Target, a hydrogenase maturation protease from an Acidobacteriota bacterium: MARVLVLGYGNPLRSDDALGWRVAVELFRANASPDVLVLPCHQLTPDLAETASLVETVIFVDCSHKGEPGKILCEEVRSQSGPASFTHDLSPAALLALAAELFGVCPRAYMFTVCGECFDPGESFSPSVSSCIPGLKAMIRRQIEDALIDTVGRQKLVS

Starting minibinder: MSKSFNKIQIEFLPRHLKRQLKSIDIVIEKIKSQDGPNNEKNLKSMRKFRDVVKEVLEFYESQ

The two are predicted to dock like this:
């Protein structure tokens, strides 16, 4: 049963900006758990709101244009209607708000972000971003494990 | 539970991935029709992404 959804996204044409979907591919290929679904994306789209409403936890993976290159951030994400200035790009918080509005359910959500260095046309990561990928994957795997343990404990008490 | 898992894998993820493939193909055709300085690099990157999306789609469709 799928309980965790990993959404890694980013622009395939812009060097470090591809980090999210490329890390998602690595997690997808390594994943042996039927409780975890992994989806590489170009960008978040509204059709993902229904899928998000059907899992207990969503993990977003993305690259930031801000911050110190190679730094990894993890934050819990809350639903929030997107500002009008982002009419073409759907944020994690806006996706969760859409799930809550349309389906009445909002999963727990975490966003893992790597601060990028290079966003020029290209497919290669900068050294600072490339070197952080093993640590990022370990942090994401730990978050997946924590999500599965917490939910299993609650399900046992209810059943 | 079992119903939710099967529906996500059989219906929702394949539908999303097929939409992504259509969008990727549109972008590839746009790059081909334009004479830009990064066309070969951009085509290589988009085709690599398309291959990955196909791999993921085939996996979830086989479940």
């Amino acid at each position: 049963m799928a309980r965790v959804l990993v959404l890694g996204y980013g622009n395939p044409l812009r060097s470090d900006d591809a980090l999210g979907w490329r890390v998602a591919v690595e997690l997808f290929r390594a994943n042996a758990s039927p409780d975890v679904l992994v989806l590489p994306c170009h960008q978040l789209t509204p059709d993902l709101a229904e899928t998000a409403s059907l899992v207990e936890t969503v993990i977003f993976v993305d690259c930031s244009h801000k911050g110190e290159p190679g730094k990894i951030l993890c934050e819990e994400v809350r639903s929030q209607s997107g500002p009008a200035s982002f009419t073409h790009d759907l944020s994690p918080a806006a996706l969760l708000a859409l799930a809550a509005e349309l389906f009445g359910v909002c999963p727990r959500a975490y966003m893992f972000t790597v601060c990028g260095e290079c966003f020029d046309p290209g497919e290669s990561f900068s050294p600072s971003v490339s070197s952080c990928i093993p640590g990022l994957k370990a942090m994401i795997r730990r978050q997946i494990e924590d999500a599965l343990i917490d939910t299993v404990g609650r399900q046992k008490l209810v059943s | 539970m079992s119903k939710s898992f099967n529906k996500i894998q059989i219906e929702f993820l394949p539908r999303h991935l097929k939409r992504q493939l259509k969008s990727i193909d549109i972008v590839i055709e746009k790059i081909k029709s334009q004479d830009g300085p990064n066309n070969e690099k951009n085509l290589k990157s988009m085709r690599k992404f398309r291959d990955v999306v196909k791999e993921v789609l085939e996996f979830y469709e086989s479940q």

The site combined a target strand (V36 to C41) with helical patches around W21, V25 and F28 and around D47, L48 and L54, bordered by loops. The binder met it with an N-terminal loop and two helices. All structures and effects here were computed by structure prediction, and none was measured. Each candidate was made from the baseline, the best design up to that point.

## Candidate 1

With K44→M/F49→Q in helix 2, the design was expected to bind about as well as the starting baseline. M44 gave up the lysine's salt bridge to target E123. Q49 still lay against target P12 and W21, but exchanged the ring's packing on C41 and H42 for a hydrogen bond to H42. The baseline was kept.

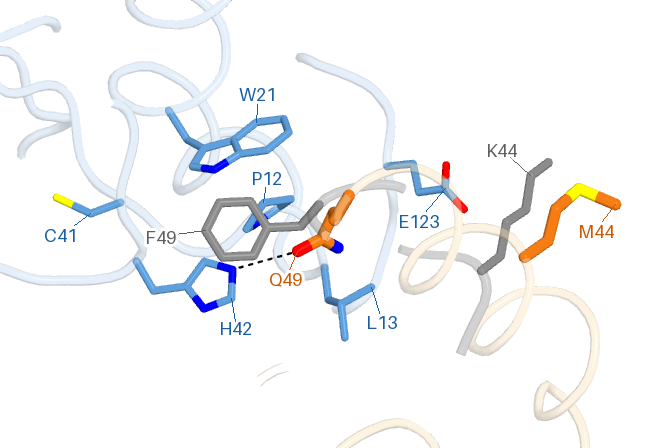
F49→Q and K44→M near target P12, W21, H42 and E123, with old side chains in gray, new ones in orange and target residues in blue. Each close-up shows one of several predicted models, with close polar atoms joined by dashes; the text goes by what most predictions agree on, which may be fewer bonds.

## Candidate 2

F5→Y/L13→F was expected to make a weaker binder and was dropped. In the N-terminal loop, Y5 lost the phenylalanine's contacts with target M1, A2 and P34. In helix 1, F13 reached beyond target L37 and L39 to L5 and T51, but binder Q20 lost its hydrogen bonds to the target backbone. The larger side chain may have nudged the helix off the strand.

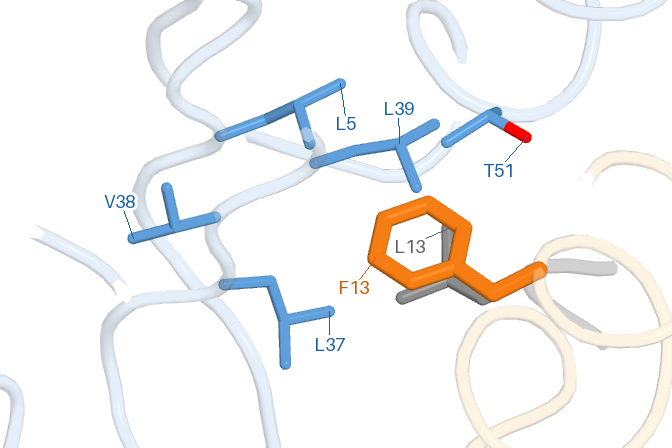
L13→F among target L5, L37, L39 and T51.

## Candidate 3

F5→Y/H16→F gave what was expected to be a stronger binder, and it became the baseline. In helix 1, H16 had touched target L39 and L48 and hydrogen-bonded to D47. F16 lost that bond but packed against all of these and C41, suggesting that the mostly nonpolar patch suited a nonpolar ring. Y5 settled on target P34 and L37, and binder K3 gained a salt bridge to target D35. Since candidate 2 also carried Y5, F16 was the likelier source of the gain, though it was not tested alone.

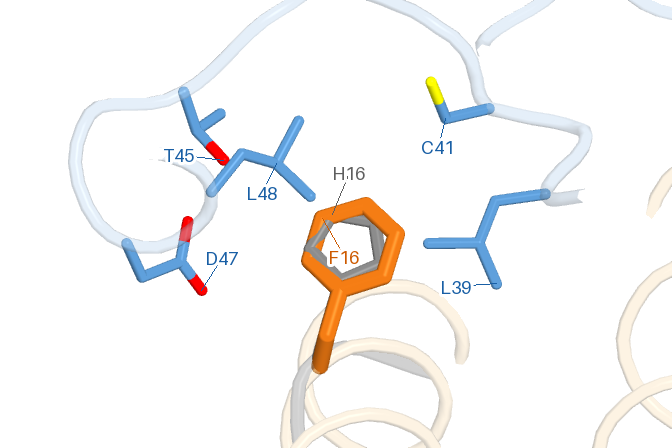
H16→F beside target L39, C41, D47 and L48.

## Candidate 4

A much weaker binder was expected from R19→S/K44→R/F49→Y/V56→Y, and no reliable complex emerged. Serine removed the charge that had paired helix 1 with target D47. In helix 2, tyrosine may have been too bulky for the place V56 held against target F28 and P40, but the cause could not be isolated.

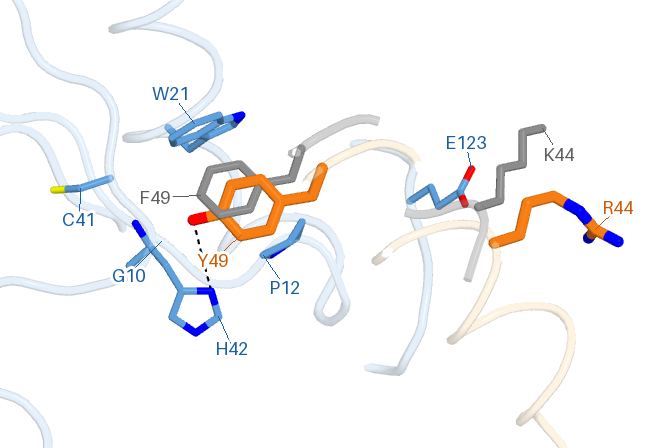
F49→Y and K44→R near target P12, W21, H42 and E123.

## Candidate 5

V27→T/N42→D left predicted binding essentially unchanged, so the baseline stood. Position 27 in helix 1 had no lasting target contact with either side chain. In helix 2, D42 rested on target L13 as the similarly shaped asparagine had.

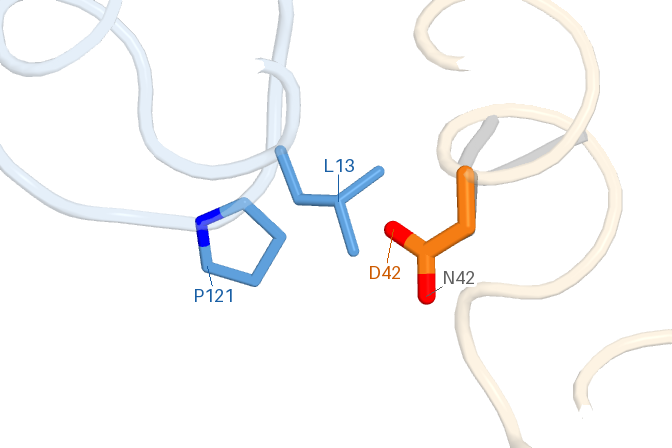
N42→D near target L13 and P121.

## Candidate 6

The helix 1 pair L13→F/L17→K was expected to be a far weaker binder. F13 again extended to target L5 and T51. K17 kept the leucine's contact with target L39 and added a hydrogen bond to the P40 backbone, but put a charge beside a nonpolar surface. The binder shifted, pulling its Y5 off target P34 and L37. Both candidates with F13 had fared poorly, suggesting that leucine fitted better.

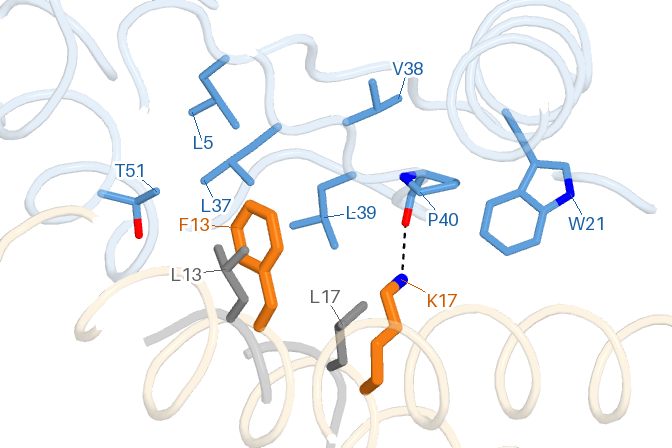
L13→F and L17→K near target L5, L37, L39 and P40.

## Candidate 7

K3→D/N6→D/K41→Q/N42→D lowered the expected binding strength. In the loop, D3 lost the salt bridge to target D35, which it would tend to repel, and D6 left target M1. In helix 2, Q41 picked up target G122 and D42 stayed on target L13. As D42 had been tolerated before, the loop substitutions were the more plausible cause.

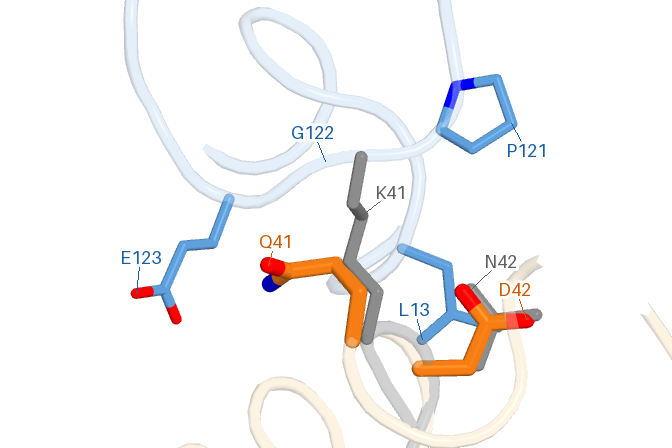
N42→D and K41→Q near target L13, P121, G122 and E123.

## Candidate 8

Placing M46→R/K48→R in helix 2 produced a design expected to bind more weakly. R48 preserved the lysine's salt bridge to target E123. M46 had covered target P12 and L13, whereas R46 touched only L13, and binder N42 lost its own contact there. A charged side chain probably suited this nonpolar loop surface less well.

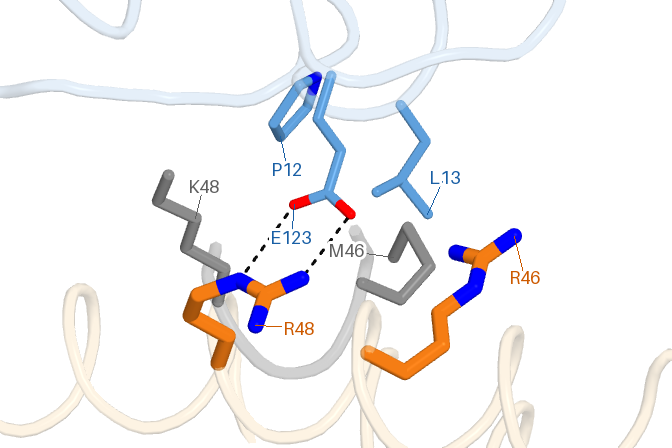
M46→R and K48→R near target P12, L13 and E123.

## Candidate 9

K3→E/F12→R/L17→A/Q20→L was expected to be a much weaker binder, with no trustworthy placement on the target. Besides reversing the charge facing target D35, it altered helix 1 where F12 had covered target E50 and L54 and L17 had met target L39. Leucine also could not reproduce Q20's hydrogen bonds to the backbone of target P40 and H42. Any of these losses could have mattered.

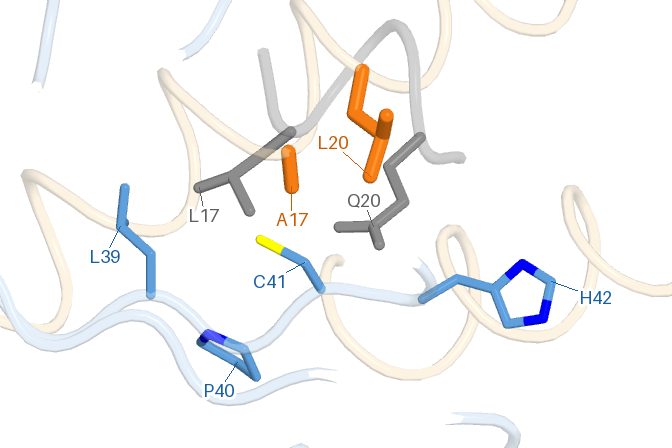
Q20→L and L17→A along target L39, P40, C41 and H42.

## Candidate 10

For S4→L/Y5→L/F12→T/V52→I, expected binding fell sharply. Neither loop leucine held on to the target, so Y5's packing against target P34 and L37 was gone. The small T12 kept target E50 but lost L54. In helix 2, I52 retained target W21 and V25 but not P40. Reduced nonpolar coverage in several places was a plausible explanation.

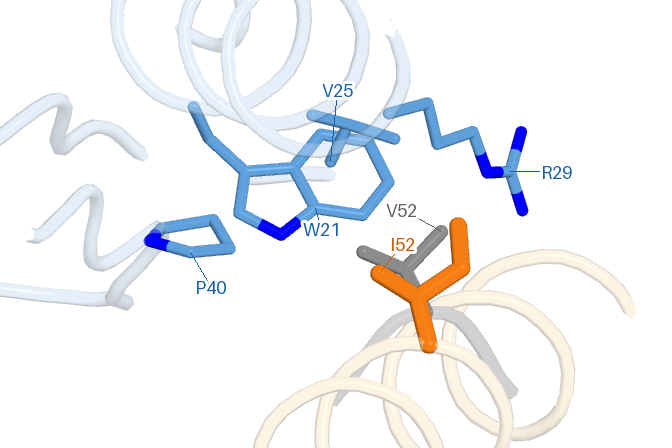
V52→I near target W21, V25 and P40.

## Candidate 11

The design carrying K3→E/F16→S was expected to be a weaker binder. S16 hydrogen-bonded to target D47, as histidine once had, but no longer covered L39, C41 or L48. E3 lost the salt bridge to target D35. Although the two effects were not separated, the result fitted the idea that filling the patch at position 16 was worth more than a hydrogen bond.

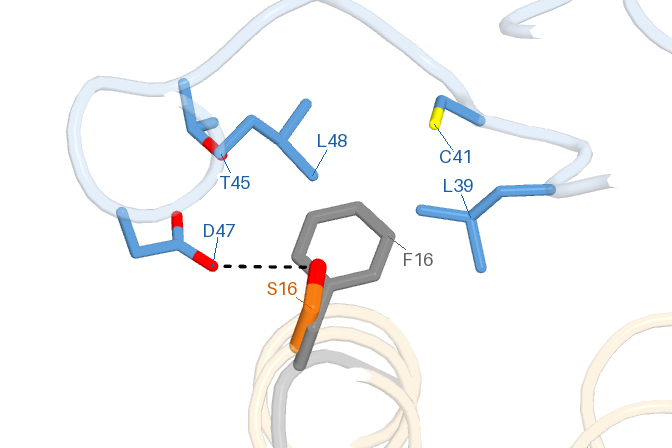
F16→S beside target L39, C41, D47 and L48.

## Candidate 12

Q9→Y/R19→P, both in helix 1, was expected to weaken binding greatly. Q9 had hydrogen-bonded to the backbone of target A2 and L54, while tyrosine only leaned on target L37. P19 abolished the salt bridge to target D47 and, lacking a backbone NH, may also have distorted the helix.

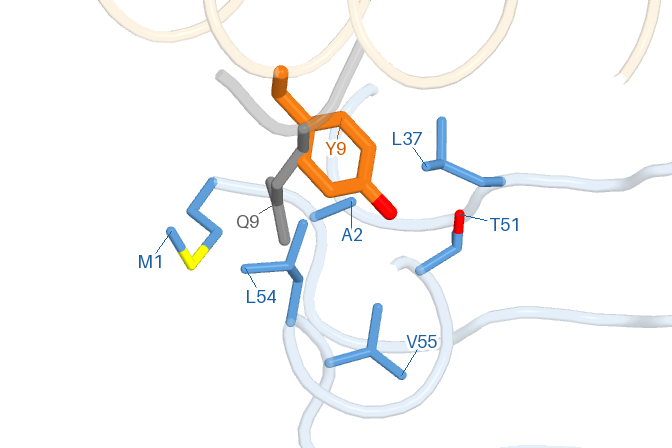
Q9→Y near target M1, A2, L37 and L54.

## Candidate 13

With F12→R/V56→W, a far weaker binder was expected, and the model could not place it with confidence. Arginine replaced a helix 1 ring that had covered target E50 and L54. Tryptophan put a large ring where valine had fitted against target F28 and P40. Each echoed an earlier poor result, in candidates 9 and 4 respectively, but neither was isolated.

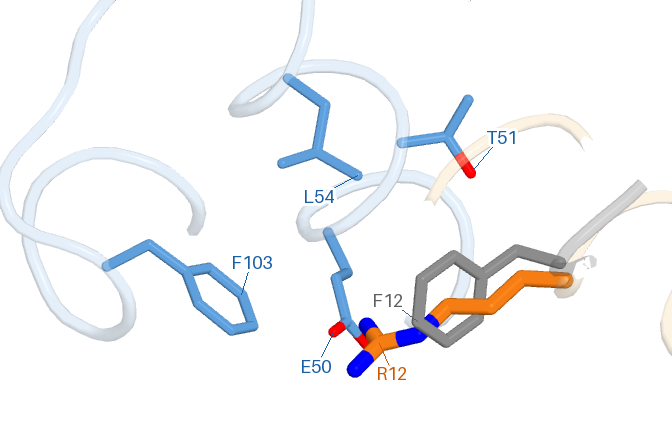
F12→R overlaid on the baseline's pose, near target E50, T51 and L54.

## Candidate 14

N6→V/N42→P was expected to bind less strongly than the baseline. V6 lost target M1, and the neighboring binder residues K3 and Y5 also gave up contacts. P42 only grazed target L13, on which asparagine had rested. A loosened loop or a disturbed helix 2 could have been responsible.

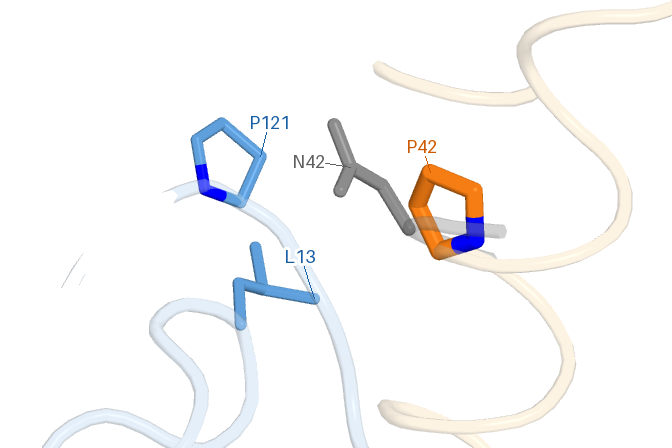
N42→P near target L13 and P121.

## Candidate 15

Helix 1 received I10→Q/F12→N/F16→Y/Q20→Y, and the result was expected to be a weaker binder. Position 10 remained out of contact. N12 traded nonpolar packing for a hydrogen bond to target E50, and Y16 kept target L39, C41 and L48 but lost D47. Y20 bonded to target W21 and the H42 backbone, giving up the P40 backbone. The binder shifted, and the new polar contacts apparently did not compensate.

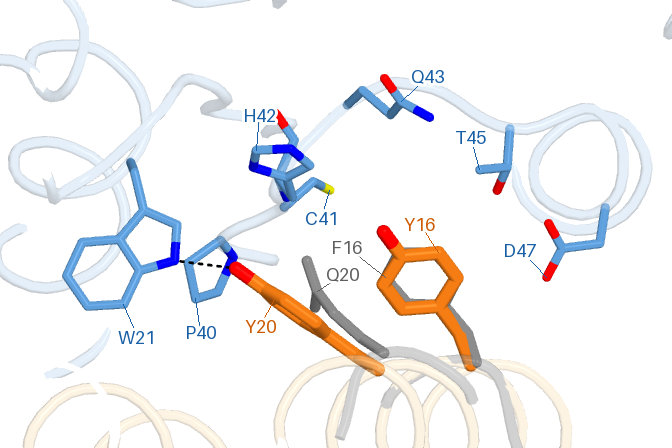
F16→Y and Q20→Y near target W21, P40, C41, H42 and D47.

## Candidate 16

M1→S/K41→Q/K44→R/V52→G was expected to be a stronger binder and replaced the baseline. S1 brushed target D35. In helix 2, Q41 packed against target G122 and E123, where lysine had only grazed P121, and R44 maintained the salt bridge to E123. G52 surrendered valine's packing on target W21 and P40 and scarcely reached V25.

Elsewhere, binder F12 moved from target E50 toward D47, and binder K3 lost its salt bridge to target D35. Removing the valine may have let the helices settle differently, but the contacts did not clearly explain the gain.

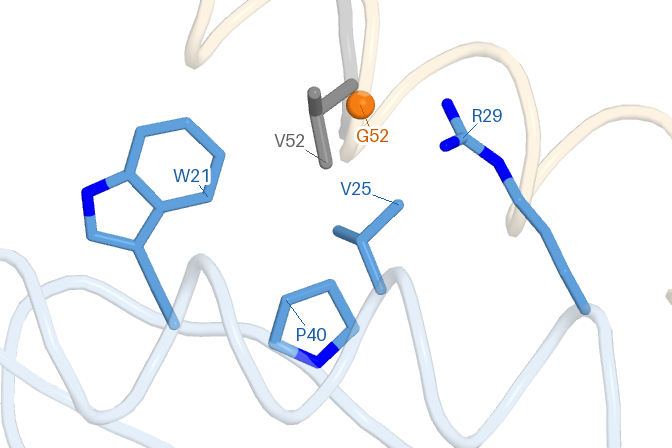
V52→G near target W21, V25 and P40.

## Candidate 17

Expected binding dropped steeply with Q9→L/Q20→I/N42→L/V53→W, which yielded no dependable complex. Both helix 1 glutamines became nonpolar and could no longer hydrogen-bond to the target backbone. In helix 2, W53 added bulk where valine had just reached target P40. Lost anchoring or crowding were both possible.

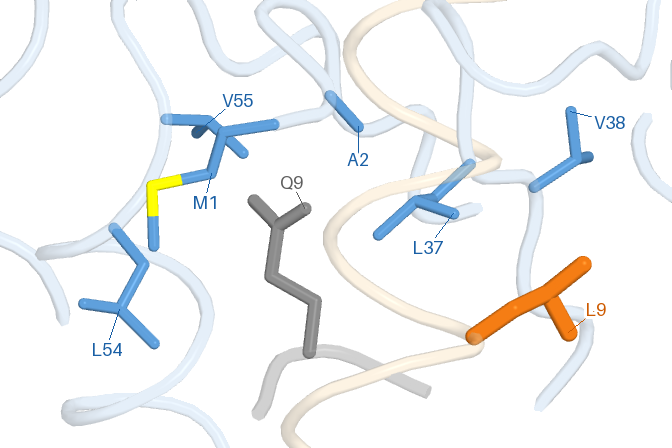
Q9→L overlaid on the baseline's pose, near target M1, A2, L37 and L54.

## Candidate 18

Q9→G/Q20→R/Q41→I/F59→T was expected to be a much weaker binder, and it docked differently. G9 made no lasting contact, and R20 engaged target T45 and D47 instead of the P40 and H42 backbone. In helix 2, I41 left target G122 and E123, and T59 lost the aromatic contact with target F28. The glutamines in helix 1 may have helped fix the original orientation.

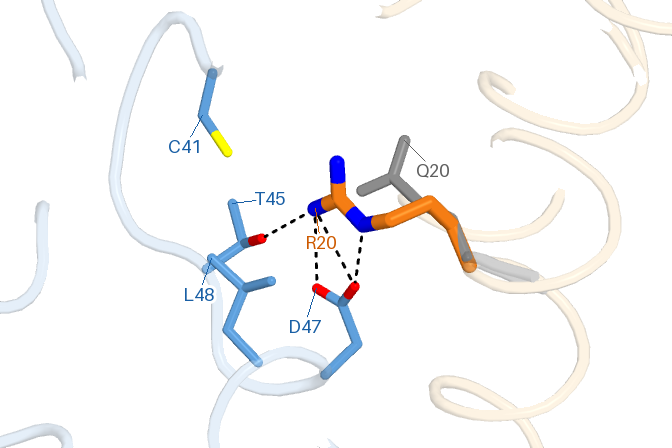
Q20→R, with the baseline overlaid on the new pose, near target C41, T45, D47 and L48.

## Final design and target preferences

The best design was candidate 16: SSKSYNKIQIEFLPRFLKRQLKSIDIVIEKIKSQDGPNNEQNLRSMRKFRDGVKEVLEFYESQ

It carried M1→S/F5→Y/H16→F/K41→Q/K44→R/V52→G and was expected to be a far stronger binder than the starting design, with a confidently predicted interface.

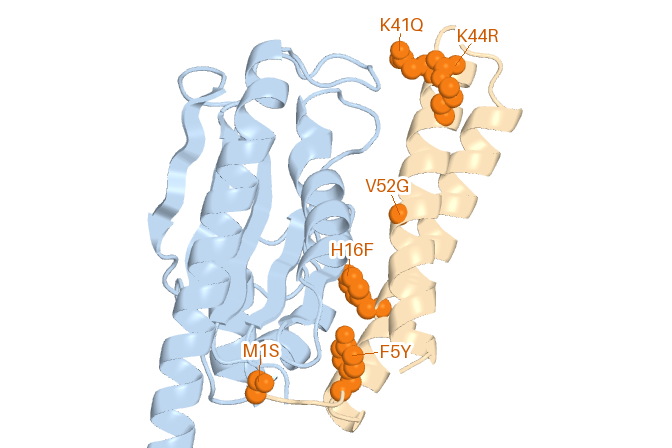
The final complex, with the target in pale blue, the binder in pale orange and side chains that differ from the start as orange spheres.

Because substitutions always came in groups, preferences at single positions remained inferences. In helix 1, the predictions favored phenylalanine at binder positions 12 and 16, over the surface around target D47 and L48, and leucine at 13 and 17 against the target strand. They also favored Q9 and Q20 for hydrogen bonds to the target backbone, and R19 opposite target D47.

In helix 2, the favored design kept M46 on target P12 and L13, and compact V56 with aromatic F59 and Y60 around target F28. Binder F49 covered target W21, although glutamine was tolerated there. The salt bridges from binder positions 3 and 44 each appeared dispensable, and position 52 did not need a side chain.

The predictions disfavored designs with large rings at binder positions 13 or 56, positive charges on the nonpolar contacts at 12, 17 or 46, acidic residues at 3 facing target D35, prolines in the helices, or the loss of either helix 1 glutamine.